The target was an MmcQ-like protein: MMTHKELEEYLLGFPNTWLDFPFGEGTSVYKVGHKETGEGKMFGLIADGSDPLRVSLKCDPQLAETLREKYESVQPGYHLNKKHWNTIICTGQLPDEEIKDLARLSYNLVAS

The starting binder was a nanobody, numbered sequentially along its chain: QVQLQESGGGLVAAGGSLRLSCAASGNTRNILNTGWYRQAPGKERELVASITDDGRTNYADSVKGRFTISRDNAKNTVYLAMASLKPEDTAVYYCAAFVDEEDSGGTYYGGVIQYWGQGTQVTVSS

Backbone model:
């Protein structure tokens, strides 16, 4: 299963992204936008030290509801807008490649 | 949309104190956290301190024990009390708010967005 660092590297591989800690050291926030000005939006969040790994991603509301109905490991966004955000518990129920696909969808939603 | 206005910067001798203020206006209802960042010439902007909507605080190691972040909800204002200031604290200090706007301004422009103030200069003389 994918580690925090492996998922972080994948998230930061998208164009115009950077890591920040606006909530403090326990929460890694992945933003897209203009790092030089600080203008940007969150597209991913990892709860540091989570075991199983927990990642929150923006999701089309209809797809988000479908995923939550199908997968116990997909939950409403923790401390985030529950219509637009899922928290994925990386138990292995969703394969790593599907989590990466959801991360790409989150990036595309936020970056567009 | 949220607007942030910093104040309280200036020139102070090493060992001195300042208090920065960040007043928030606009759609402040969904602020998830407010923080202070700083940027010295030729360096990247770095987080100094932050406070969440439920009152949890975080500090950079370089300022722990010297700086205190606090909030006055009645005034929508966040403060950074800076004590025992050092020349290396010299920077432009920016207030930033991280805001959940998913349902506030139309669905396709929504998001969790960071807003910035204009910055206030802090200069610590030796």
């Amino acid at each position: 299963m994918m580690t925090h660092k492996e998922l972080e590297e994948y998230l930061l591989g998208f164009p115009n992204t950077w890591l920040d800690f606006p909530f403090g050291e326990g929460t890694s926030v992945y933003k897209v936008g203009h790092k030089e000005t600080g203008e940007g939006k969150m597209f991913g969040l990892i709860a540091d030290g989570s075991d199983p790994l927990r990642v929150s991603l923006k999701c089309d509301p209809q797809l988000a509801e479908t995923l939550r109905e199908k997968y116990e490991s997909v939950q409403p966004g923790y401390h985030l807008n529950k219509k637009h955000w899922n928290t994925i518990i990386c138990t292995g129920q969703l394969p790593d490649e599907e989590i990466k696909d959801l991360a790409r969808l989150s990036y595309n939603l936020v970056a567009s | 949309q949220v607007q942030l206005q910093e104040s309280g910067g200036g020139l102070v001798a090493a060992g001195g104190s300042l208090r920065l203020s960040c007043a928030a206006s606009g759609n402040t209802r969904n602020i998830l956290n407010t923080g202070w960042y700083r940027q010295a010439p030729g360096k990247e902007r770095e987080l100094v301190a932050s406070i969440t909507d439920d009152g949890r605080t975080n500090y950079a190691d370089s300022v722990k024990g010297r700086f205190t972040i606090s909030r006055d909800n009645a005034k929508n204002t966040v403060y950074l009390a800076m004590a025992s200031l050092k020349p290396e604290d010299t920077a432009v200090y920016y207030c930033a708010a991280f805001v959940d706007e998913e349902d506030s301004g139309g669905t396709y422009y929504g998001g969790v967005i960071q807003y910035w103030g204009q910055g206030t200069q802090v200069t610590v003389s030796s």

All structures and effects on binding described here are computational predictions, and none was measured.

The first design made two substitutions in the binder's CDR3, F98->V and G110->L. F98 had rested against target P22, F23, V29, K31 and M42, while the backbone of G110 hydrogen-bonded to target K41. The result was a predicted gain, and this became the parent sequence. V98 retained only target P22, and L110 grazed target K41 and K58. Binder D100 now engaged target N81, although binder E102 lost its salt bridge to target K58. The loop may have settled differently, but neither substitution could be credited alone.

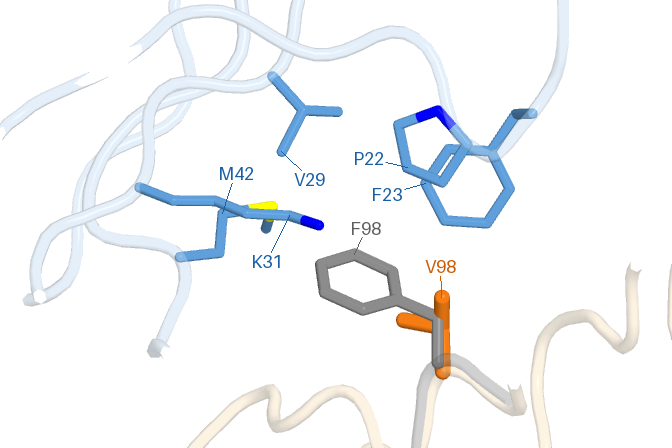
F98->V near target P22, F23, V29, K31 and M42, with the old side chain gray, the new one orange and target residues blue. Throughout, dashed lines are the polar contacts of just the one model drawn; only those that persist from model to model count as bonds in the text.

D100->E and E102->Y came next, both in CDR3. D100 had lain against target N81 and hydrogen-bonded to its backbone, and E102 also bonded to that asparagine. The modelled interaction got stronger, and both substitutions were carried forward. E100 and Y102 made the same contacts as their predecessors, leaving the gain without a clear explanation.

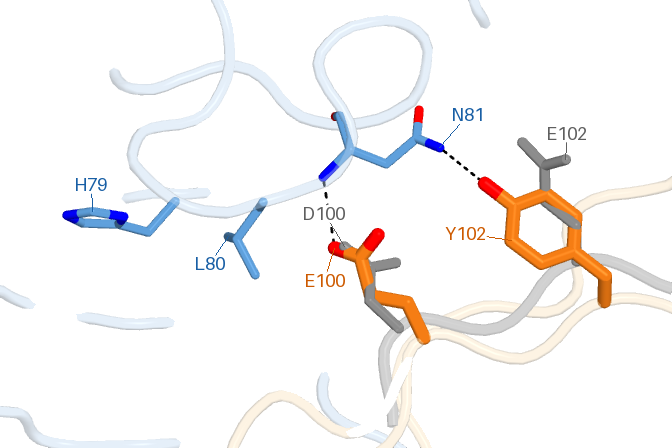
D100->E and E102->Y beside target H79, L80 and N81.

Another design combined L32->I and N33->F in CDR1 with V112->I in CDR3. L32 had skimmed target F23, H79 and L80, and N33 touched target F23 and bonded to the backbone of target P22. V112 sat against target M42 and W85, pairing backbones with the methionine. The predicted effect was negative, so the parent sequence stayed. I112 preserved its contacts, but I32 drifted away, and F33 kept only target F23. Binder Y37 also traded its bond to target D20 for one to the backbone of target P22, suggesting a less favorable seating.

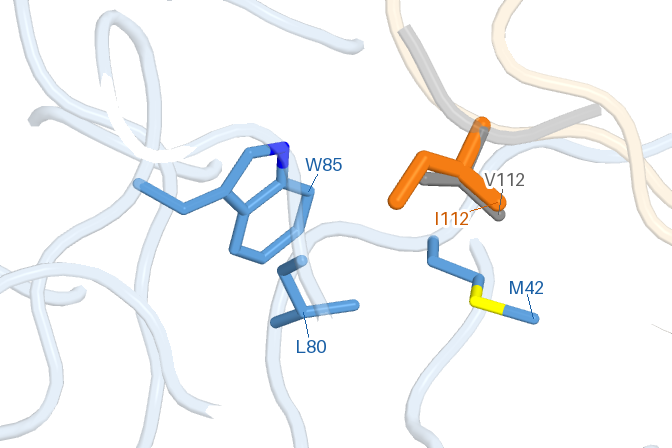
V112->I beside target M42, L80 and W85.

N33->M was paired with L110->Y, replacing the asparagine at target P22 and F23 and the leucine that grazed target K41 and K58. A large predicted loss followed, and the pair was dropped. The binder could not be placed reliably, so there were no contacts to show which substitution was responsible.

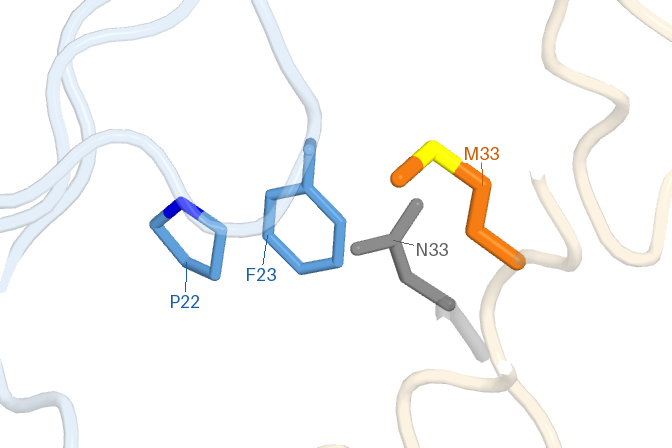
N33->M near target P22 and F23.

S50->I in CDR2 was tried with Y102->S. S50 had only brushed target P22, F23 and G24, whereas Y102 hydrogen-bonded to target N81. The modelled interaction got much weaker, and neither was kept. I50 reached target F23, but S102 made no lasting contact, and binder Y37 and N58 let go of target D20 and G24. Serine was perhaps too short to reach target N81 as glutamate and tyrosine had.

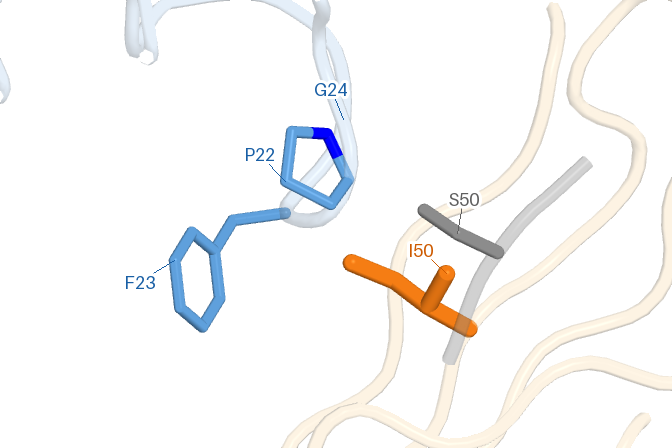
S50->I beside target P22, F23 and G24.

N33->F returned alongside T52->W in CDR2 and I113->S in CDR3. N33 still contacted target P22 and F23, T52 had no stable partner, and I113 leaned on target K41. This design brought a predicted gain and became the parent sequence. F33 and W52 both met target F23, and W52 also reached target H79, which gained a hydrogen bond from binder R56. Target K41 formed a hydrogen bond with S113 and a salt bridge with binder E101. Binder Y37 again moved from target D20 to P22, so that switch was not necessarily harmful. Clustered aromatic rings and polar partners for the lysine plausibly helped, though their shares could not be separated.

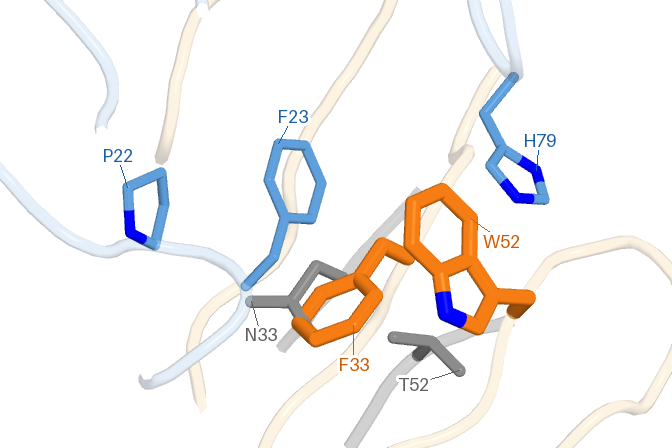
N33->F and T52->W around target P22, F23 and H79.

The next design carried Y109->F, L110->K and S113->V in CDR3. In the new parent sequence, Y109 nestled against target K58, N81, H84 and W85 and hydrogen-bonded to the tryptophan. The backbone of L110 bonded to target K58, and S113 to target K41. The predicted effect was strongly negative, and the design was discarded. All those hydrogen bonds vanished, as did binder E101's salt bridge, although F109 kept the ring contacts. Removing hydroxyl groups while placing a positive charge near target lysines probably made a poor combination.

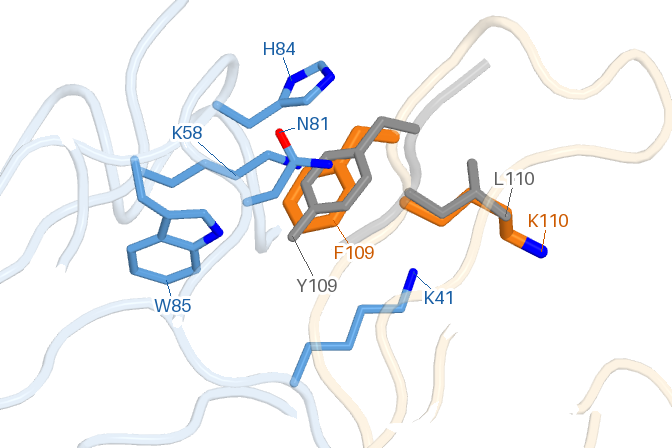
Y109->F and L110->K among target K41, K58, N81, H84 and W85.

Y109->F was then combined with V98->M. V98 had touched target F23 and M42, and Y109 occupied its site beside target W85. The parent sequence was retained after a large predicted loss. M98 exchanged target M42 for P22, while F109 gained a backbone bond to target K58 but lacked the bond to target W85. Binder E101 and S113 also released target K41. The missing hydroxyl was again a suspect, though the longer methionine could have displaced the loop.

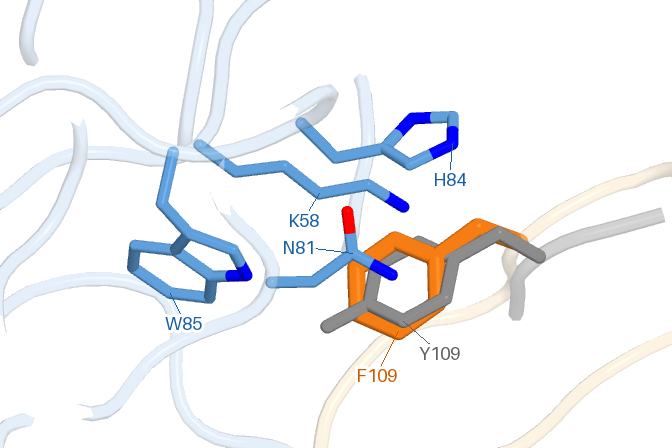
Y109->F among target K58, N81, H84 and W85.

R56->D in CDR2 accompanied Y109->W, replacing residues that had hydrogen-bonded to target H79 and W85, respectively. The modelled interaction weakened sharply, and both were rejected. D56 touched target H79 without bonding to it. W109 stayed against target K58, H84 and W85 but lost target N81 and the hydrogen bond, and binder L110 and V112 also shed contacts. A larger ring apparently could not stand in for tyrosine, although the charge reversal may have contributed.

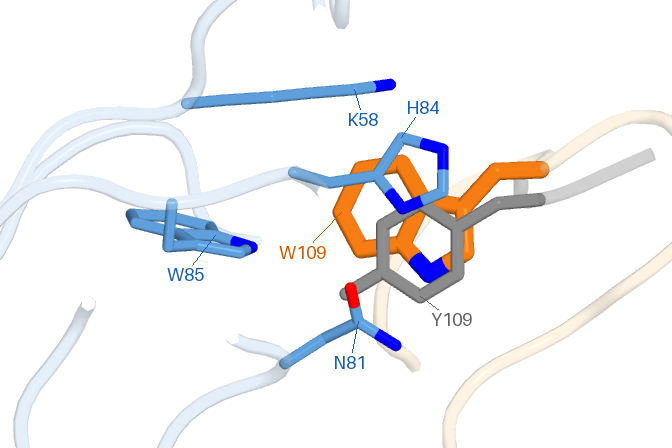
Y109->W among target K58, N81, H84 and W85.

Y102->G, L110->F and V112->I altered CDR3 where it had met target N81, K58, and M42 and W85, respectively. The outcome was a large predicted loss, leaving the parent sequence in place. I112 behaved like valine, but G102 no longer held the target, and F110 lost the backbone bond to target K58. As with serine earlier, shortening binder position 102 removed a bond to target N81, a likely part of the cost.

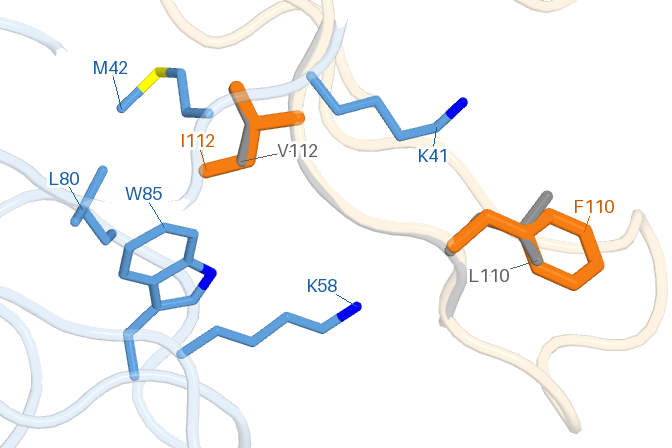
V112->I and L110->F near target K41, M42, K58, L80 and W85.

L32->I and V112->I were revisited on the current parent sequence, where L32 skimmed target H79 and L80 and V112 lay against target M42 and W85. The predicted effect was neutral, and the pair was not adopted. I32 remained peripheral, while I112 kept its backbone pairing and added target L80. Both positions seemed to tolerate a similar hydrophobic residue. Binder E101's salt bridge disappeared here too, suggesting that its absence alone did not explain the large losses.

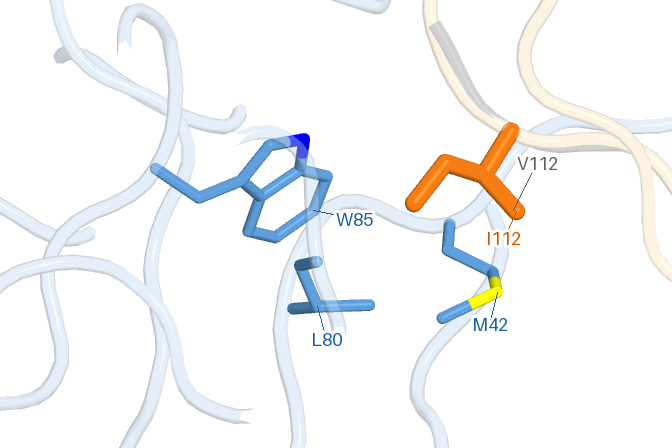
V112->I next to target M42, L80 and W85.

A further design introduced Y109->G, L110->S and S113->N, at residues that had bonded to target W85, K58 and K41, respectively. The modelled interaction became far weaker, and the design was set aside. No dependable binding arrangement emerged. Removing the tyrosine ring and loosening the backbone with glycine may have unsettled CDR3, but no contacts were available to support this.

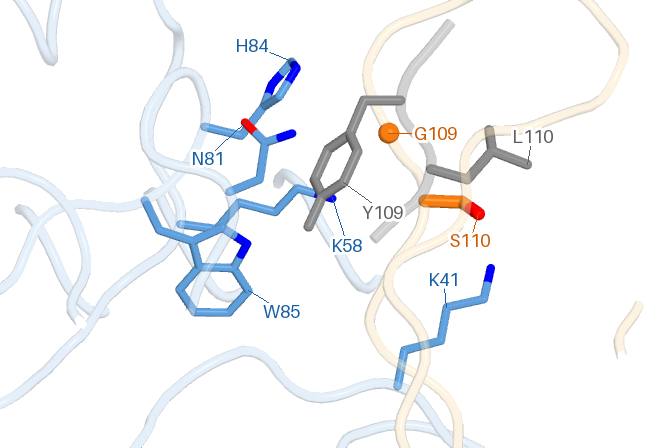
Y109->G and L110->S near target K41, K58, N81, H84 and W85.

F33->I was tested with E100->Q. F33 had rested on target F23, and E100 touched target N81 and bonded to its backbone. A large predicted loss ruled out the pair. The binder's position was too uncertain to interpret, so either the missing aromatic ring or the missing negative charge could have mattered.

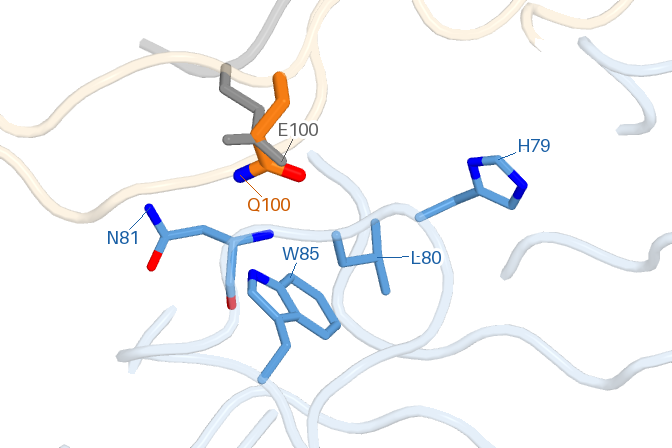
E100->Q near target H79, L80, N81 and W85.

F33->N and W52->T restored starting residues, together with R56->N. F33 and W52 had shared target F23, while W52 and R56 shared target H79. The predicted effect was negative, and the parent sequence stood. N33 recovered its bond to the backbone of target P22, but T52 only grazed target F23, and N56 had no lasting partner. Losing hold of target H79 and some coverage of target F23 probably outweighed the recovered bond.

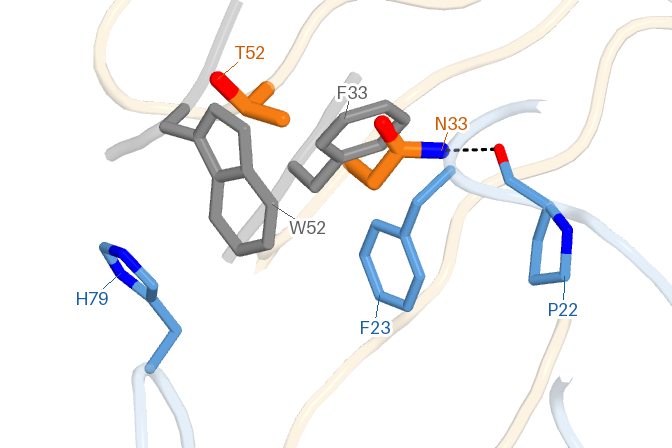
F33->N and W52->T around target P22, F23 and H79.

W52->T was also paired with E100->D, replacing the tryptophan on target F23 and H79 and the glutamate on target N81. The modelled interaction got much weaker, and neither was retained. No trustworthy complex was obtained. Both residues had been present in the starting binder, so their effect probably depended on the surrounding sequence.

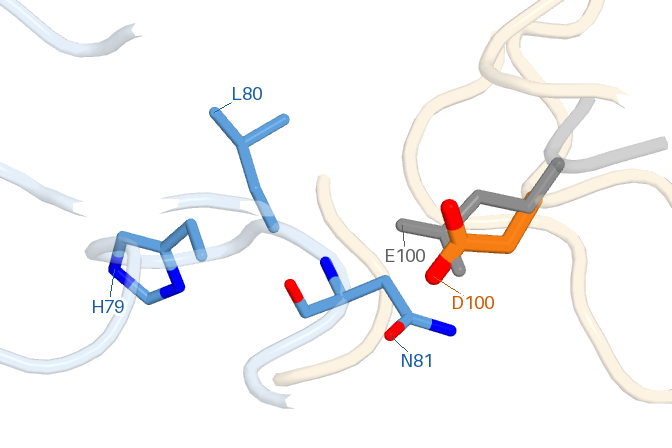
E100->D near target H79, L80 and N81.

L32->E was combined with Y109->F. L32 had lightly touched target H79 and L80, and Y109 bonded to target W85. This design was dropped after a large predicted loss. E32 found no partner, F109 kept its ring contacts without the hydrogen bond, and binder R56, E101 and S113 lost their polar links. Phenylalanine at binder position 109 had now fared badly with different companions, implicating the hydroxyl without isolating it.

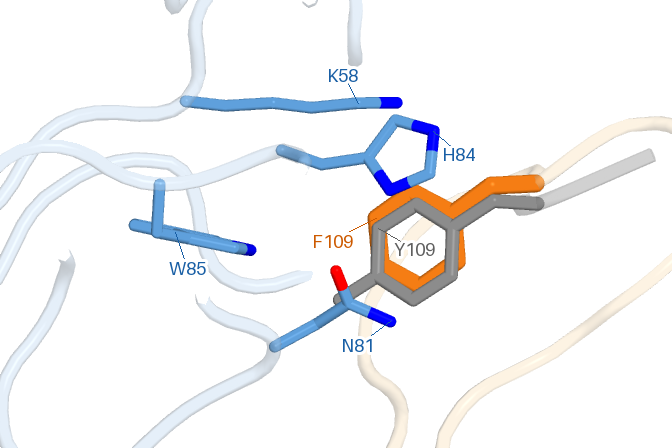
Y109->F beside target K58, N81, H84 and W85.

L110->D and V112->E placed acids in CDR3, where L110 had bonded through its backbone to target K58 and V112 lay against target M42 and W85. The predicted effect was strongly negative, and the parent sequence was kept. D110 formed a salt bridge with target K41, and E112 hydrogen-bonded to target W85. However, binder E101 and Y109 lost their bonds to those same partners, and binder E100 lost its bond to the backbone of target N81. The acids seemed to displace existing interactions, and burying charge on a hydrophobic patch was probably costly.

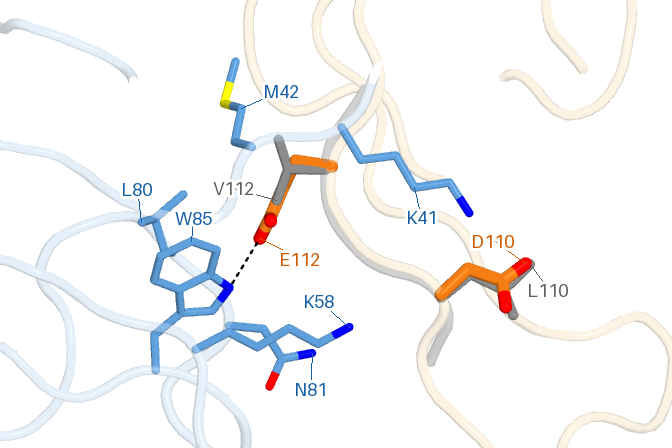
V112->E and L110->D among target K41, M42, K58, L80, N81 and W85.

R29->S in CDR1 was joined by W52->L and V98->L. R29 had no regular contact, W52 covered target F23 and H79, and V98 touched target F23 and M42. The design gave a large predicted loss and was not kept. Its placement was unreliable, leaving the cause open, though leucine may have covered too little at binder position 52 or fitted poorly at 98.

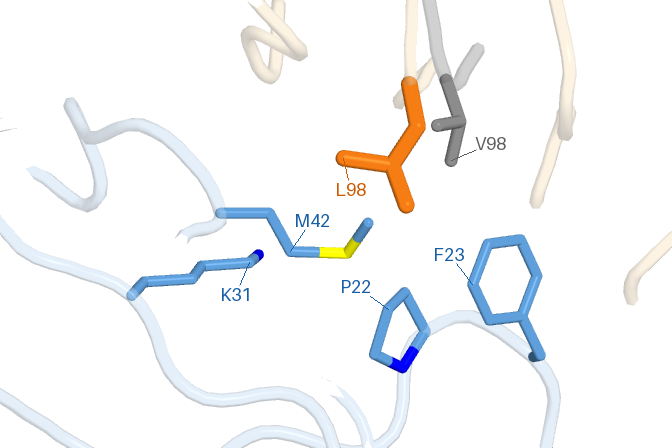
V98->L near target P22, F23, K31 and M42.

The best design overall carried N33->F, T52->W, F98->V, D100->E, E102->Y, G110->L and I113->S. Its interface was modelled with confidence and represented a large predicted gain over the start.

Its sequence was: QVQLQESGGGLVAAGGSLRLSCAASGNTRNILFTGWYRQAPGKERELVASIWDDGRTNYADSVKGRFTISRDNAKNTVYLAMASLKPEDTAVYYCAAVVEEYDSGGTYYLGVSQYWGQGTQVTVSS

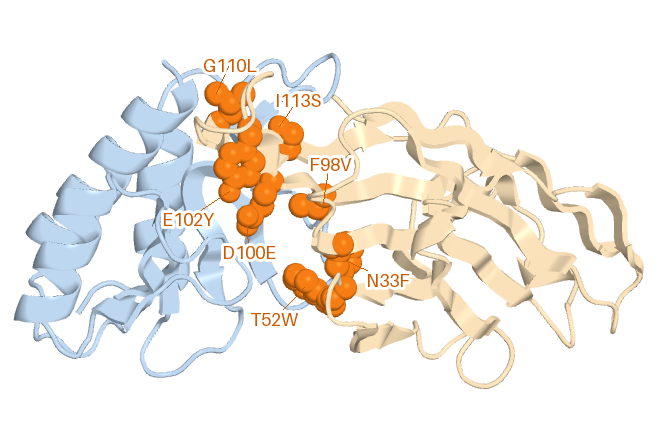
The whole final complex, with the target pale blue, the binder pale orange and side chains differing from the start as orange spheres.

Although no substitution was tested alone, the predictions favored aromatic residues at binder positions 33 and 52 around target F23, with W52 and a long hydrogen-bond donor, R56, reaching target H79. In CDR3, they favored a compact valine at 98, and valine or isoleucine at 112 against target M42 and W85. Binder Y109 appeared especially important, fitting its ring among target K58, N81, H84 and W85 while hydrogen-bonding to the tryptophan. Target N81 was best served by long polar side chains, binder E100 and Y102. Leucine at binder position 110 supported a backbone bond to target K58, and a small hydroxyl-bearing residue at 113 suited target K41.

The predictions disfavored designs that replaced binder Y109, shortened position 102, shrank W52, enlarged V98, or put charge at 110 or 112. New contacts brought no predicted benefit when they came at the expense of established ones.